# Changing a nanobody's interface with Syntaxin-22-like

The target is Syntaxin-22-like from Petrosaviidae: MSFQDLQSGGGGGGGGGGGGRRDPSQELASGIFRITTAVNTFQRLVNTIGTPKDTPDLRERLHKTRQHIGQLVKDTSAKLKQESENNQNTKVSVSKKIADAKLLKDFEAILKEFQKAQRLAAERETAYAPLENKE

The starting nanobody, numbered sequentially along its chain: EVQLVESGGGLVQAGGSLRLSCAASGSIDFIFEMGWYRQAPGKQRVVVASIIGRSFIDYSNSVKGRFTISRDNAKNTVYLQMNSLKPEDTAVYYCWLRTGLRTNYWGQGTQVTVSS

Folding the sequences together gives this model.
């Protein structure tokens, strides 16, 4: 699954030598990947609450992962705000506009998954205490 | 193609409250993010609060605990409840939304004046 604009925008002459242009699509895709990875980890930790592996160490990992995801979202959103302000009038092809819109929808989708996981975490944290307080 | 209409600004005494609202209309397929910026006299426009989806919210430090952003996606409307207002909050407040990586829309702004 390739972005046609990455090929056309990345043409060798102008961009390769000293171009500091960061493609907002690449920044967003990288951010979504990191967030998705962390949300997957968070979901596994949430599903471990209430099992024999539900220890204080697991609860600490859960809290740190939640904080990490929050920071990743803030960092990604801040970069999008900066790039939007700097590049608002940049013309792009129709296919790149469609691909960029898909990336934003993917970002919103992973944030919804994170919200769902957080609600489940709160529910399970209320229902269960960690099992290995003596270790 | 997208129009933003702000309302709710005005003059208020320090310690008072105002509620801003902003409705988006026009050809709108998808609104990723909505928010509020403000511009005080002689200063640059800065973010006050933003919201992605229904509840992924970011506030500037100067307004945390006093301002609350919310969003009604069915009406394409964003709100800013401003409590415990200070003279430092005096600014033109702009509604803003993002529909693409390079596609933003700005409202015309609404004046908020907080007298001491």
């Amino acid at each position: 699954m390739s972005f046609q604009d990455l090929q056309s925008g990345g043409g060798g002459g102008g961009g390769g030598g000293g171009g500091g242009r960061r493609d907002p699509s690449q920044e967003l895709a990288s951010g979504i990947f990191r967030i998705t990875t962390a949300v997957n980890t968070f979901q596994r930790l949430v599903n471990t609450i209430g099992t024999p592996k539900d220890t204080p160490d697991l609860r600490e990992r859960l809290h740190k992962t939640r904080q990490h995801i929050g920071q990743l979202v803030k960092d990604t959103s801040a970069k999008l705000k900066q790039e939007s302000e700097n590049n608002q009038n940049t013309k792009v092809s129709v296919s790149k506009k469609i691909a960029d819109a898909k990336l934003l929808k993917d970002f919103e989708a992973i944030l919804k998954e994170f919200q769902k996981a957080q609600r489940l975490a709160a529910e399970r944290e209320t229902a269960y205490a960690p099992l290995e307080n003596k270790e | 193609e997208v129009q933003l209409v702000e309302s709710g600004g005005g003059l208020v005494q320090a310690g008072g409250s105002l509620r801003l609202s902003c409705a988006a209309s026009g050809s709108i397929d998808f609104i990723f993010e909505m928010g509020w910026y403000r511009q005080a006299p002689g200063k640059q426009r800065v973010v006050v609060a933003s919201i992605i989806g229904r509840s992924f919210i970011d506030y500037s430090n100067s307004v945390k605990g006093r301002f609350t952003i919310s969003r009604d996606n069915a009406k394409n409307t964003v709100y800013l409840q401003m409590n415990s207002l200070k003279p430092e909050d005096t600014a033109v407040y702009y509604c803003w939304l993002r529909t693409g990586l390079r596609t933003n829309y700005w409202g015309q702004g609404t004046q908020v004046t907080v007298s001491s």

All structures and binding effects here are predicted by computation, and none has been measured.

1. What does R98L, in the binder's CDR3, do to the starting design? Result: the modelled interface deteriorates sharply. The arginine lies against target L80 and hydrogen-bonds to that residue's backbone and to target S84. Leucine is shorter, branched and unable to make those bonds. Any of these differences could matter, as the variant finds no reliable binding position.

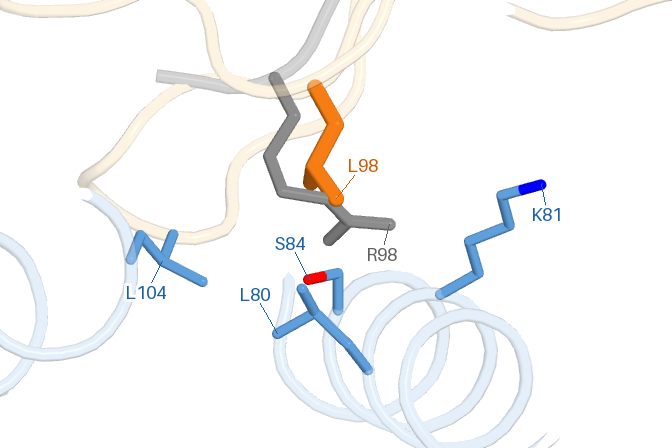
R98L near target L80, K81, S84 and L104, with the old side chain in gray, the new one in orange and target residues in blue. Only one of the repeated predictions is pictured each time, with dashes for its possible hydrogen bonds; the text counts only contacts that most of the models share.

2. How does F56D in CDR2 fare? Result: the design ranks far below the start. The phenylalanine rests on a hydrophobic patch formed by target V73, L111 and F114, whereas the aspartate variant cannot be placed with confidence. Covering that greasy surface with a small, charged group is probably costly.

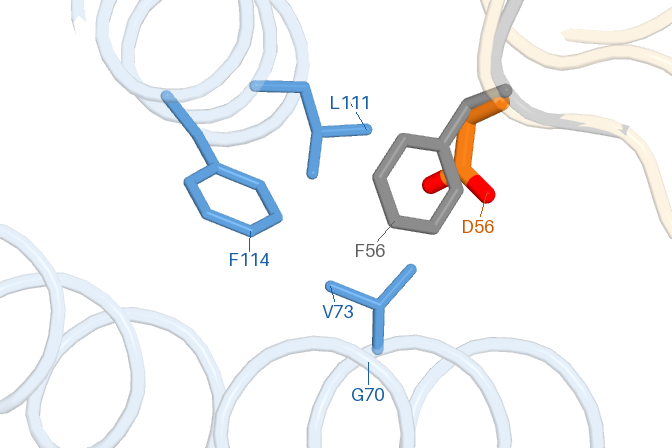
F56D laid onto the earlier pose, with target G70, V73, L111 and F114.

3. What if two glycines, in CDR2 and CDR3, gain side chains through G53D/G100V? Result: the modelled interface gets much worse. Binder G53 only grazes target E108, and binder G100 only grazes target L104. With both replaced, no convincing complex emerges. Charge repulsion from E108, crowding or backbone strain could be responsible, and this design cannot separate the two changes.

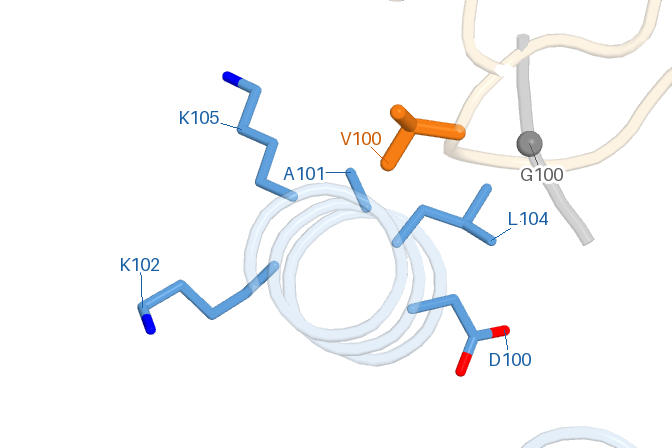
G100V laid onto the earlier pose, with target D100, A101, K102, L104 and K105.

4. What comes of E33T in CDR1? Result: a steep fall in rank. The glutamate forms a salt bridge with target K81, and the threonine variant has no dependable pose. Threonine lacks both the reach and the charge, which suggests that pairing with this lysine helps anchor the binder.

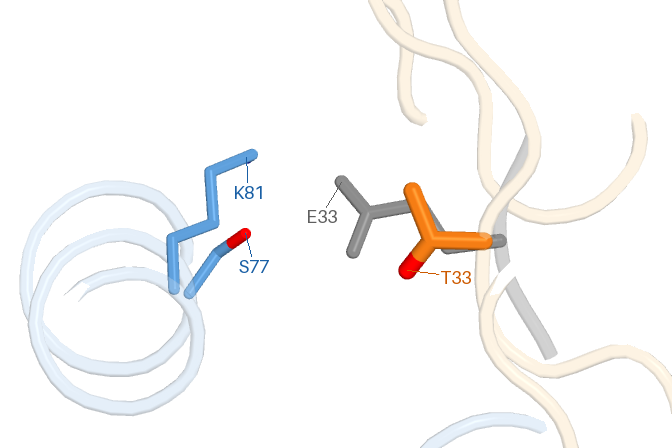
E33T laid onto the earlier pose, with target S77 and K81.

5. And D58E, in CDR2? Result: the modelled interface improves, and this design becomes the running best. The aspartate pairs with target K74. Glutamate, one carbon longer, instead makes a salt bridge with target K81 and a hydrogen bond to target S77. Elsewhere, binder W96 gains contact with target S84, while binder R102 leaves target V92. The extra reach seems to deliver the same charge to a more useful spot.

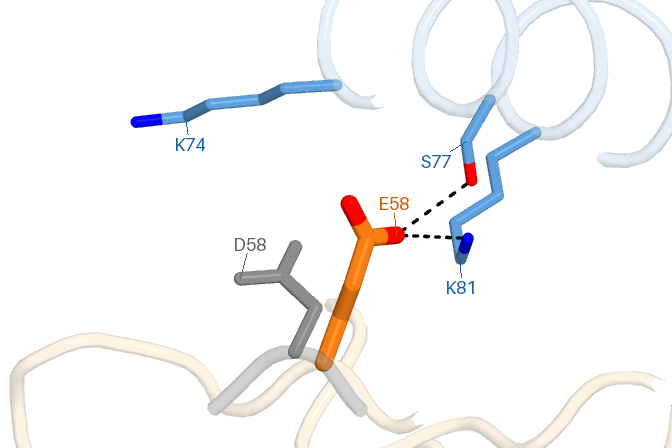
D58E with target K74, S77 and K81.

6. With E58 in place, what is the effect of S50D in CDR2? Result: the ranking holds about level, so the change is not kept. The serine's hydrogen bond to target K81 becomes a salt bridge, and binder R54 pairs with target E108. Among the losses, binder V47 comes off K81 and binder S55 gives up its bond to target Q115. With binder E33 and E58 already serving K81, another acid may have little to add.

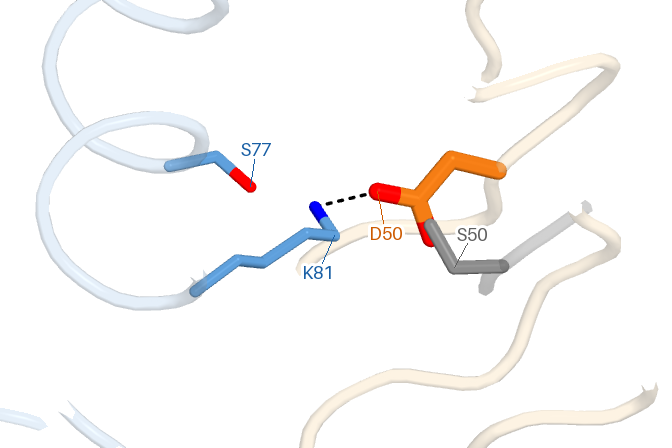
S50D with target S77 and K81.

7. How does G53S in CDR2 compare with the running best? Result: it ranks much lower. The glycine brushes target E108, but serine makes no lasting contact. Farther away, binder E58 loses its bond to target S77, and binder W96 and R98 both lose hold of target S84. Such scattered losses suggest that the loop needs glycine's flexibility or small size to sit properly, which would also fit design 3.

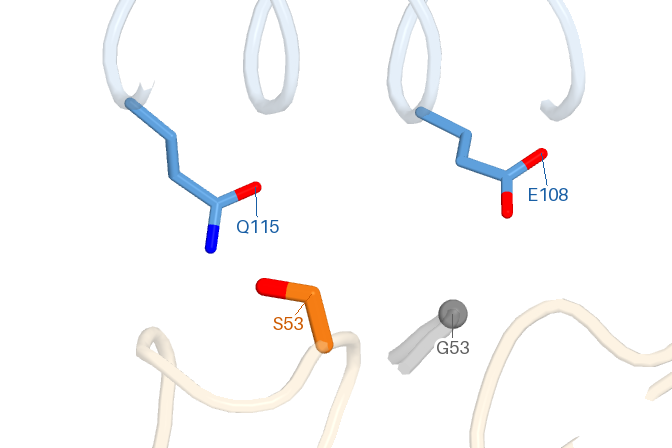
G53S with target E108 and Q115.

8. What happens with R102K in CDR3? Result: the modelled interface deteriorates badly. The arginine forms salt bridges with target D23 and D100, despite lying near the positive target K96. Lysine keeps the charge, yet the variant settles into no trustworthy pose. Arginine's broad guanidinium group may span the two acids in a way that a single amino group cannot.

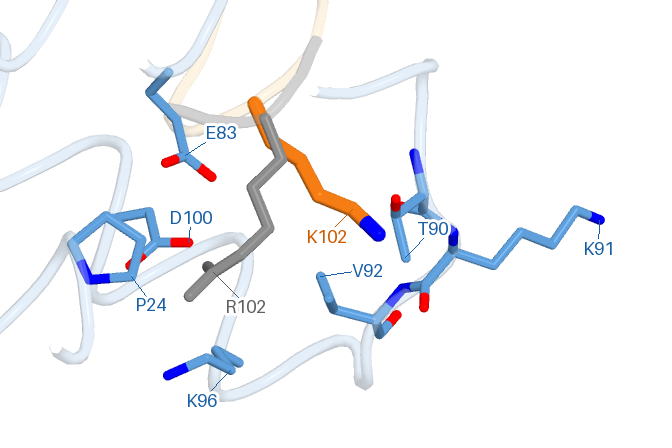
R102K laid onto the earlier pose, with target P24, E83, T90, K91, V92, K96 and D100.

9. Where does F30Y/L101I, in CDR1 and CDR3, leave the design? Result: it ranks higher and takes over as the running best. Tyrosine keeps the phenylalanine's contact with target K105 and adds a hydrogen bond to target E108. Isoleucine retains the leucine's contacts with target P24, S25 and D100, and also reaches target L28, L80 and L104. Its different branching may fit this leucine-rich surface more snugly, though neither change can be credited alone.

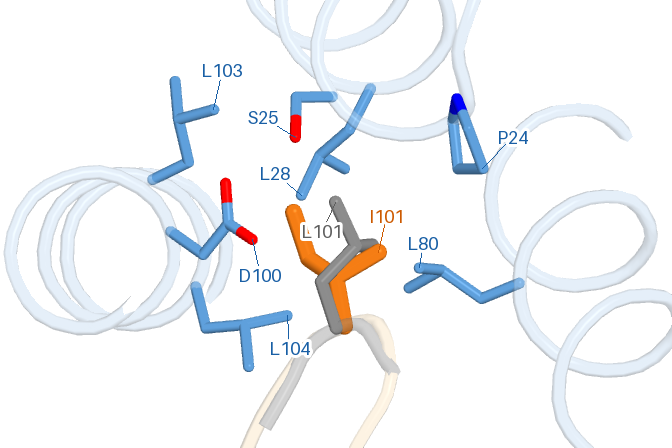
L101I with target P24, S25, L28, L80, D100, L103 and L104.

10. On a binder now carrying Y30, E58 and I101, what does R98M in CDR3 do? Result: the modelled interface scarcely changes in quality, and R98 stays. Methionine still lies against target L80 but loses the arginine's hydrogen bonds, while binder R102 swaps its salt bridge with target D100 for one with target E83. Those hydrogen bonds therefore look dispensable here. A long, flexible side chain may be what leucine failed to supply in design 1, although the surrounding binder has also changed since then.

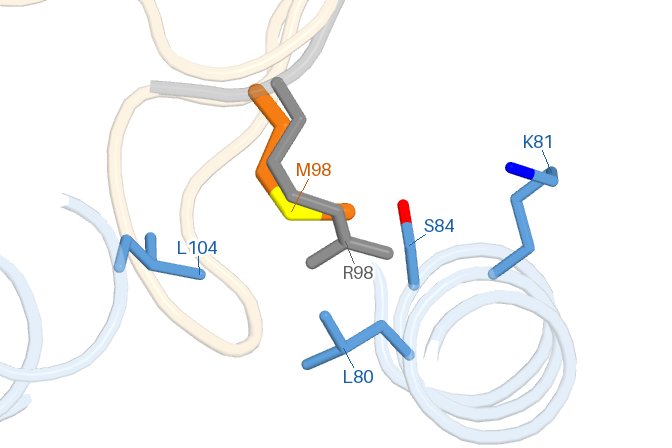
R98M with target L80, K81, S84 and L104.

11. What about I57L in CDR2? Result: it ranks alongside the running best and is not carried forward. Neither side chain touches the target consistently, and only minor packing shifts occur elsewhere. A similar hydrophobic residue appears to serve equally well at this position.

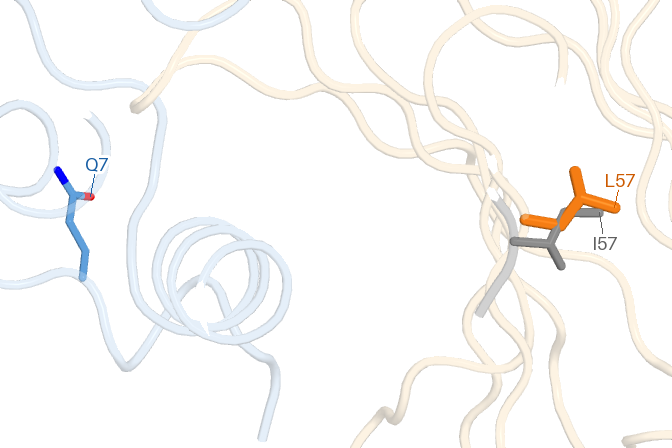
I57L with target Q7.

12. What follows from S55T, also in CDR2? Result: no real movement in rank, so serine remains. Its hydrogen bond to target Q115 gives way to packing between threonine and the same residue, and binder R102 loses its salt bridge with target D100. Either small side chain seems acceptable beside Q115.

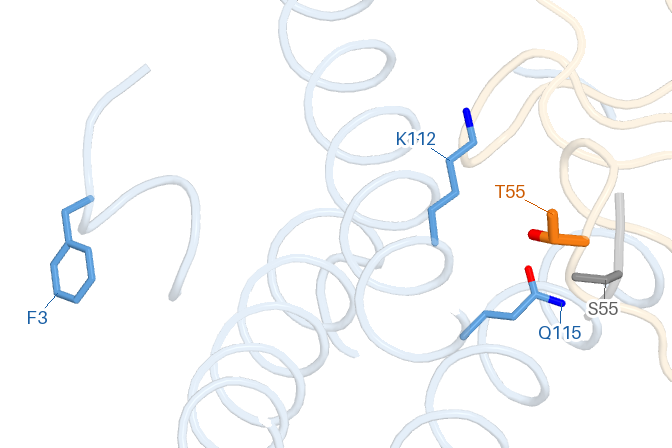
S55T with target F3, K112 and Q115.

13. How does the binder respond to F56W in CDR2? Result: the modelled interface improves, giving a new running best. At this stage the phenylalanine touches target V73 and L111. Tryptophan keeps both and extends to target F114 and Q115, while binder W106 gains contact with target S84. The larger ring system probably covers the hydrophobic patch more completely.

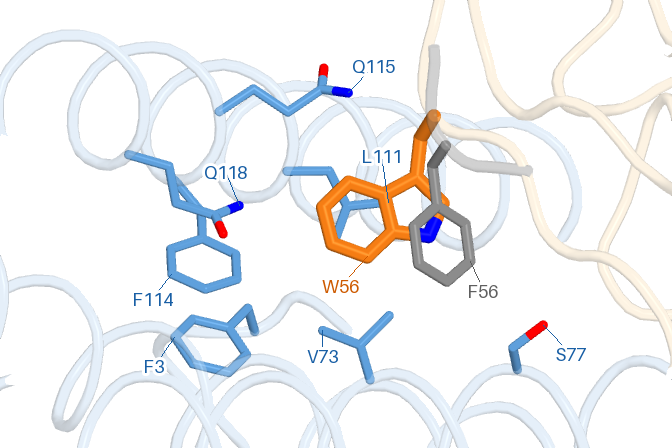
F56W with target F3, V73, S77, L111, F114, Q115 and Q118.

14. What does Y30F/W56L, in CDR1 and CDR2, do to that design? Result: it ranks far lower. Phenylalanine loses the tyrosine's hydrogen bond but still packs against target L104, K105 and E108. Leucine only skims target V73, S77 and L111, and binder I52 also loses contact with L111. Poorer coverage of the patch is a plausible cause, but the two changes are not tested separately.

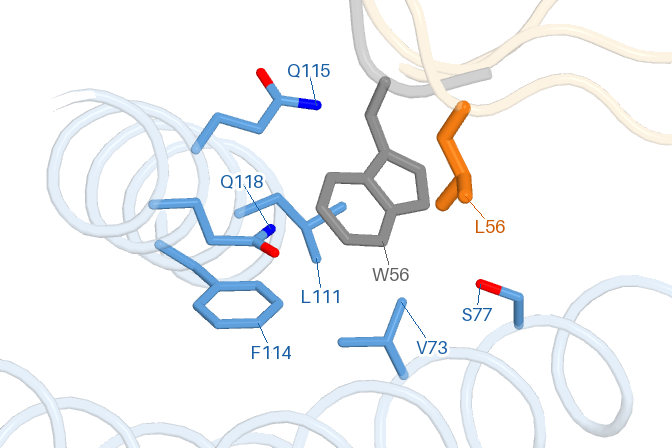
W56L with target V73, S77, L111, F114, Q115 and Q118.

15. And W56N/Y105I, in CDR2 and CDR3? Result: the modelled interface deteriorates severely, leaving the running best unchanged. Binder W56 covers the hydrophobic patch, whereas binder Y105 hardly meets target N89. With both replaced, no credible pose is found. The small, polar asparagine is the likelier cause, in line with design 2, but Y105I may contribute.

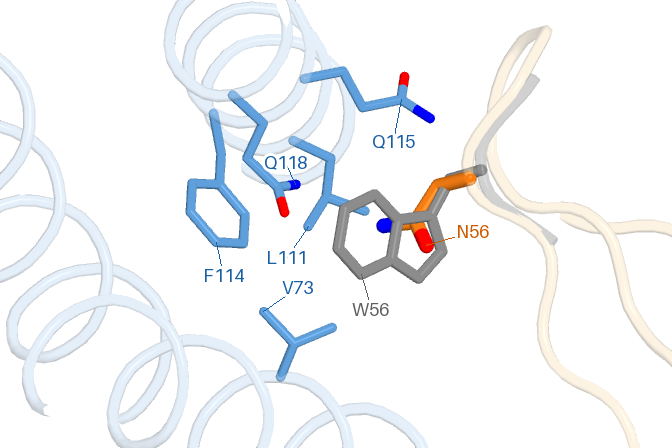
W56N laid onto the earlier pose, with target V73, L111, F114, Q115 and Q118.

The best design overall is design 13, which carries F30Y/F56W/D58E/L101I. It ranks far above the start and has a confidently predicted interface.

Its sequence: EVQLVESGGGLVQAGGSLRLSCAASGSIDYIFEMGWYRQAPGKQRVVVASIIGRSWIEYSNSVKGRFTISRDNAKNTVYLQMNSLKPEDTAVYYCWLRTGIRTNYWGQGTQVTVSS

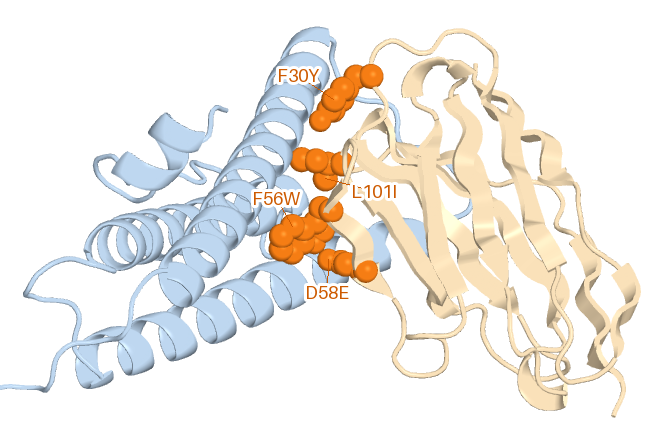
The whole final complex, with the target in pale blue, the binder in pale orange and side chains that differ from the start as orange spheres.

What does this target want from a binder? The predictions favor a large aromatic at binder position 56, with tryptophan the best of those tried, over target V73, L111 and F114. Further hydrophobic contact comes from binder F32, on target L80, L104 and F107, and from binder I101, on target L28, L103 and L104. I101 and Y30, which bonds to target E108, are supported as a pair.

For charged contacts, the predictions favor glutamates at binder positions 33 and 58 facing target K81, and arginine at 102 reaching target D23 and D100. Binder position 98 suits a long side chain against target L80, either arginine or methionine, and position 53 is best left as glycine.

The changes to avoid, on these predictions, are small or polar residues at binder position 56, threonine at 33, leucine at 98 and lysine at 102. An extra acid at 50 and conservative swaps at 55 and 57 bring no predicted gain.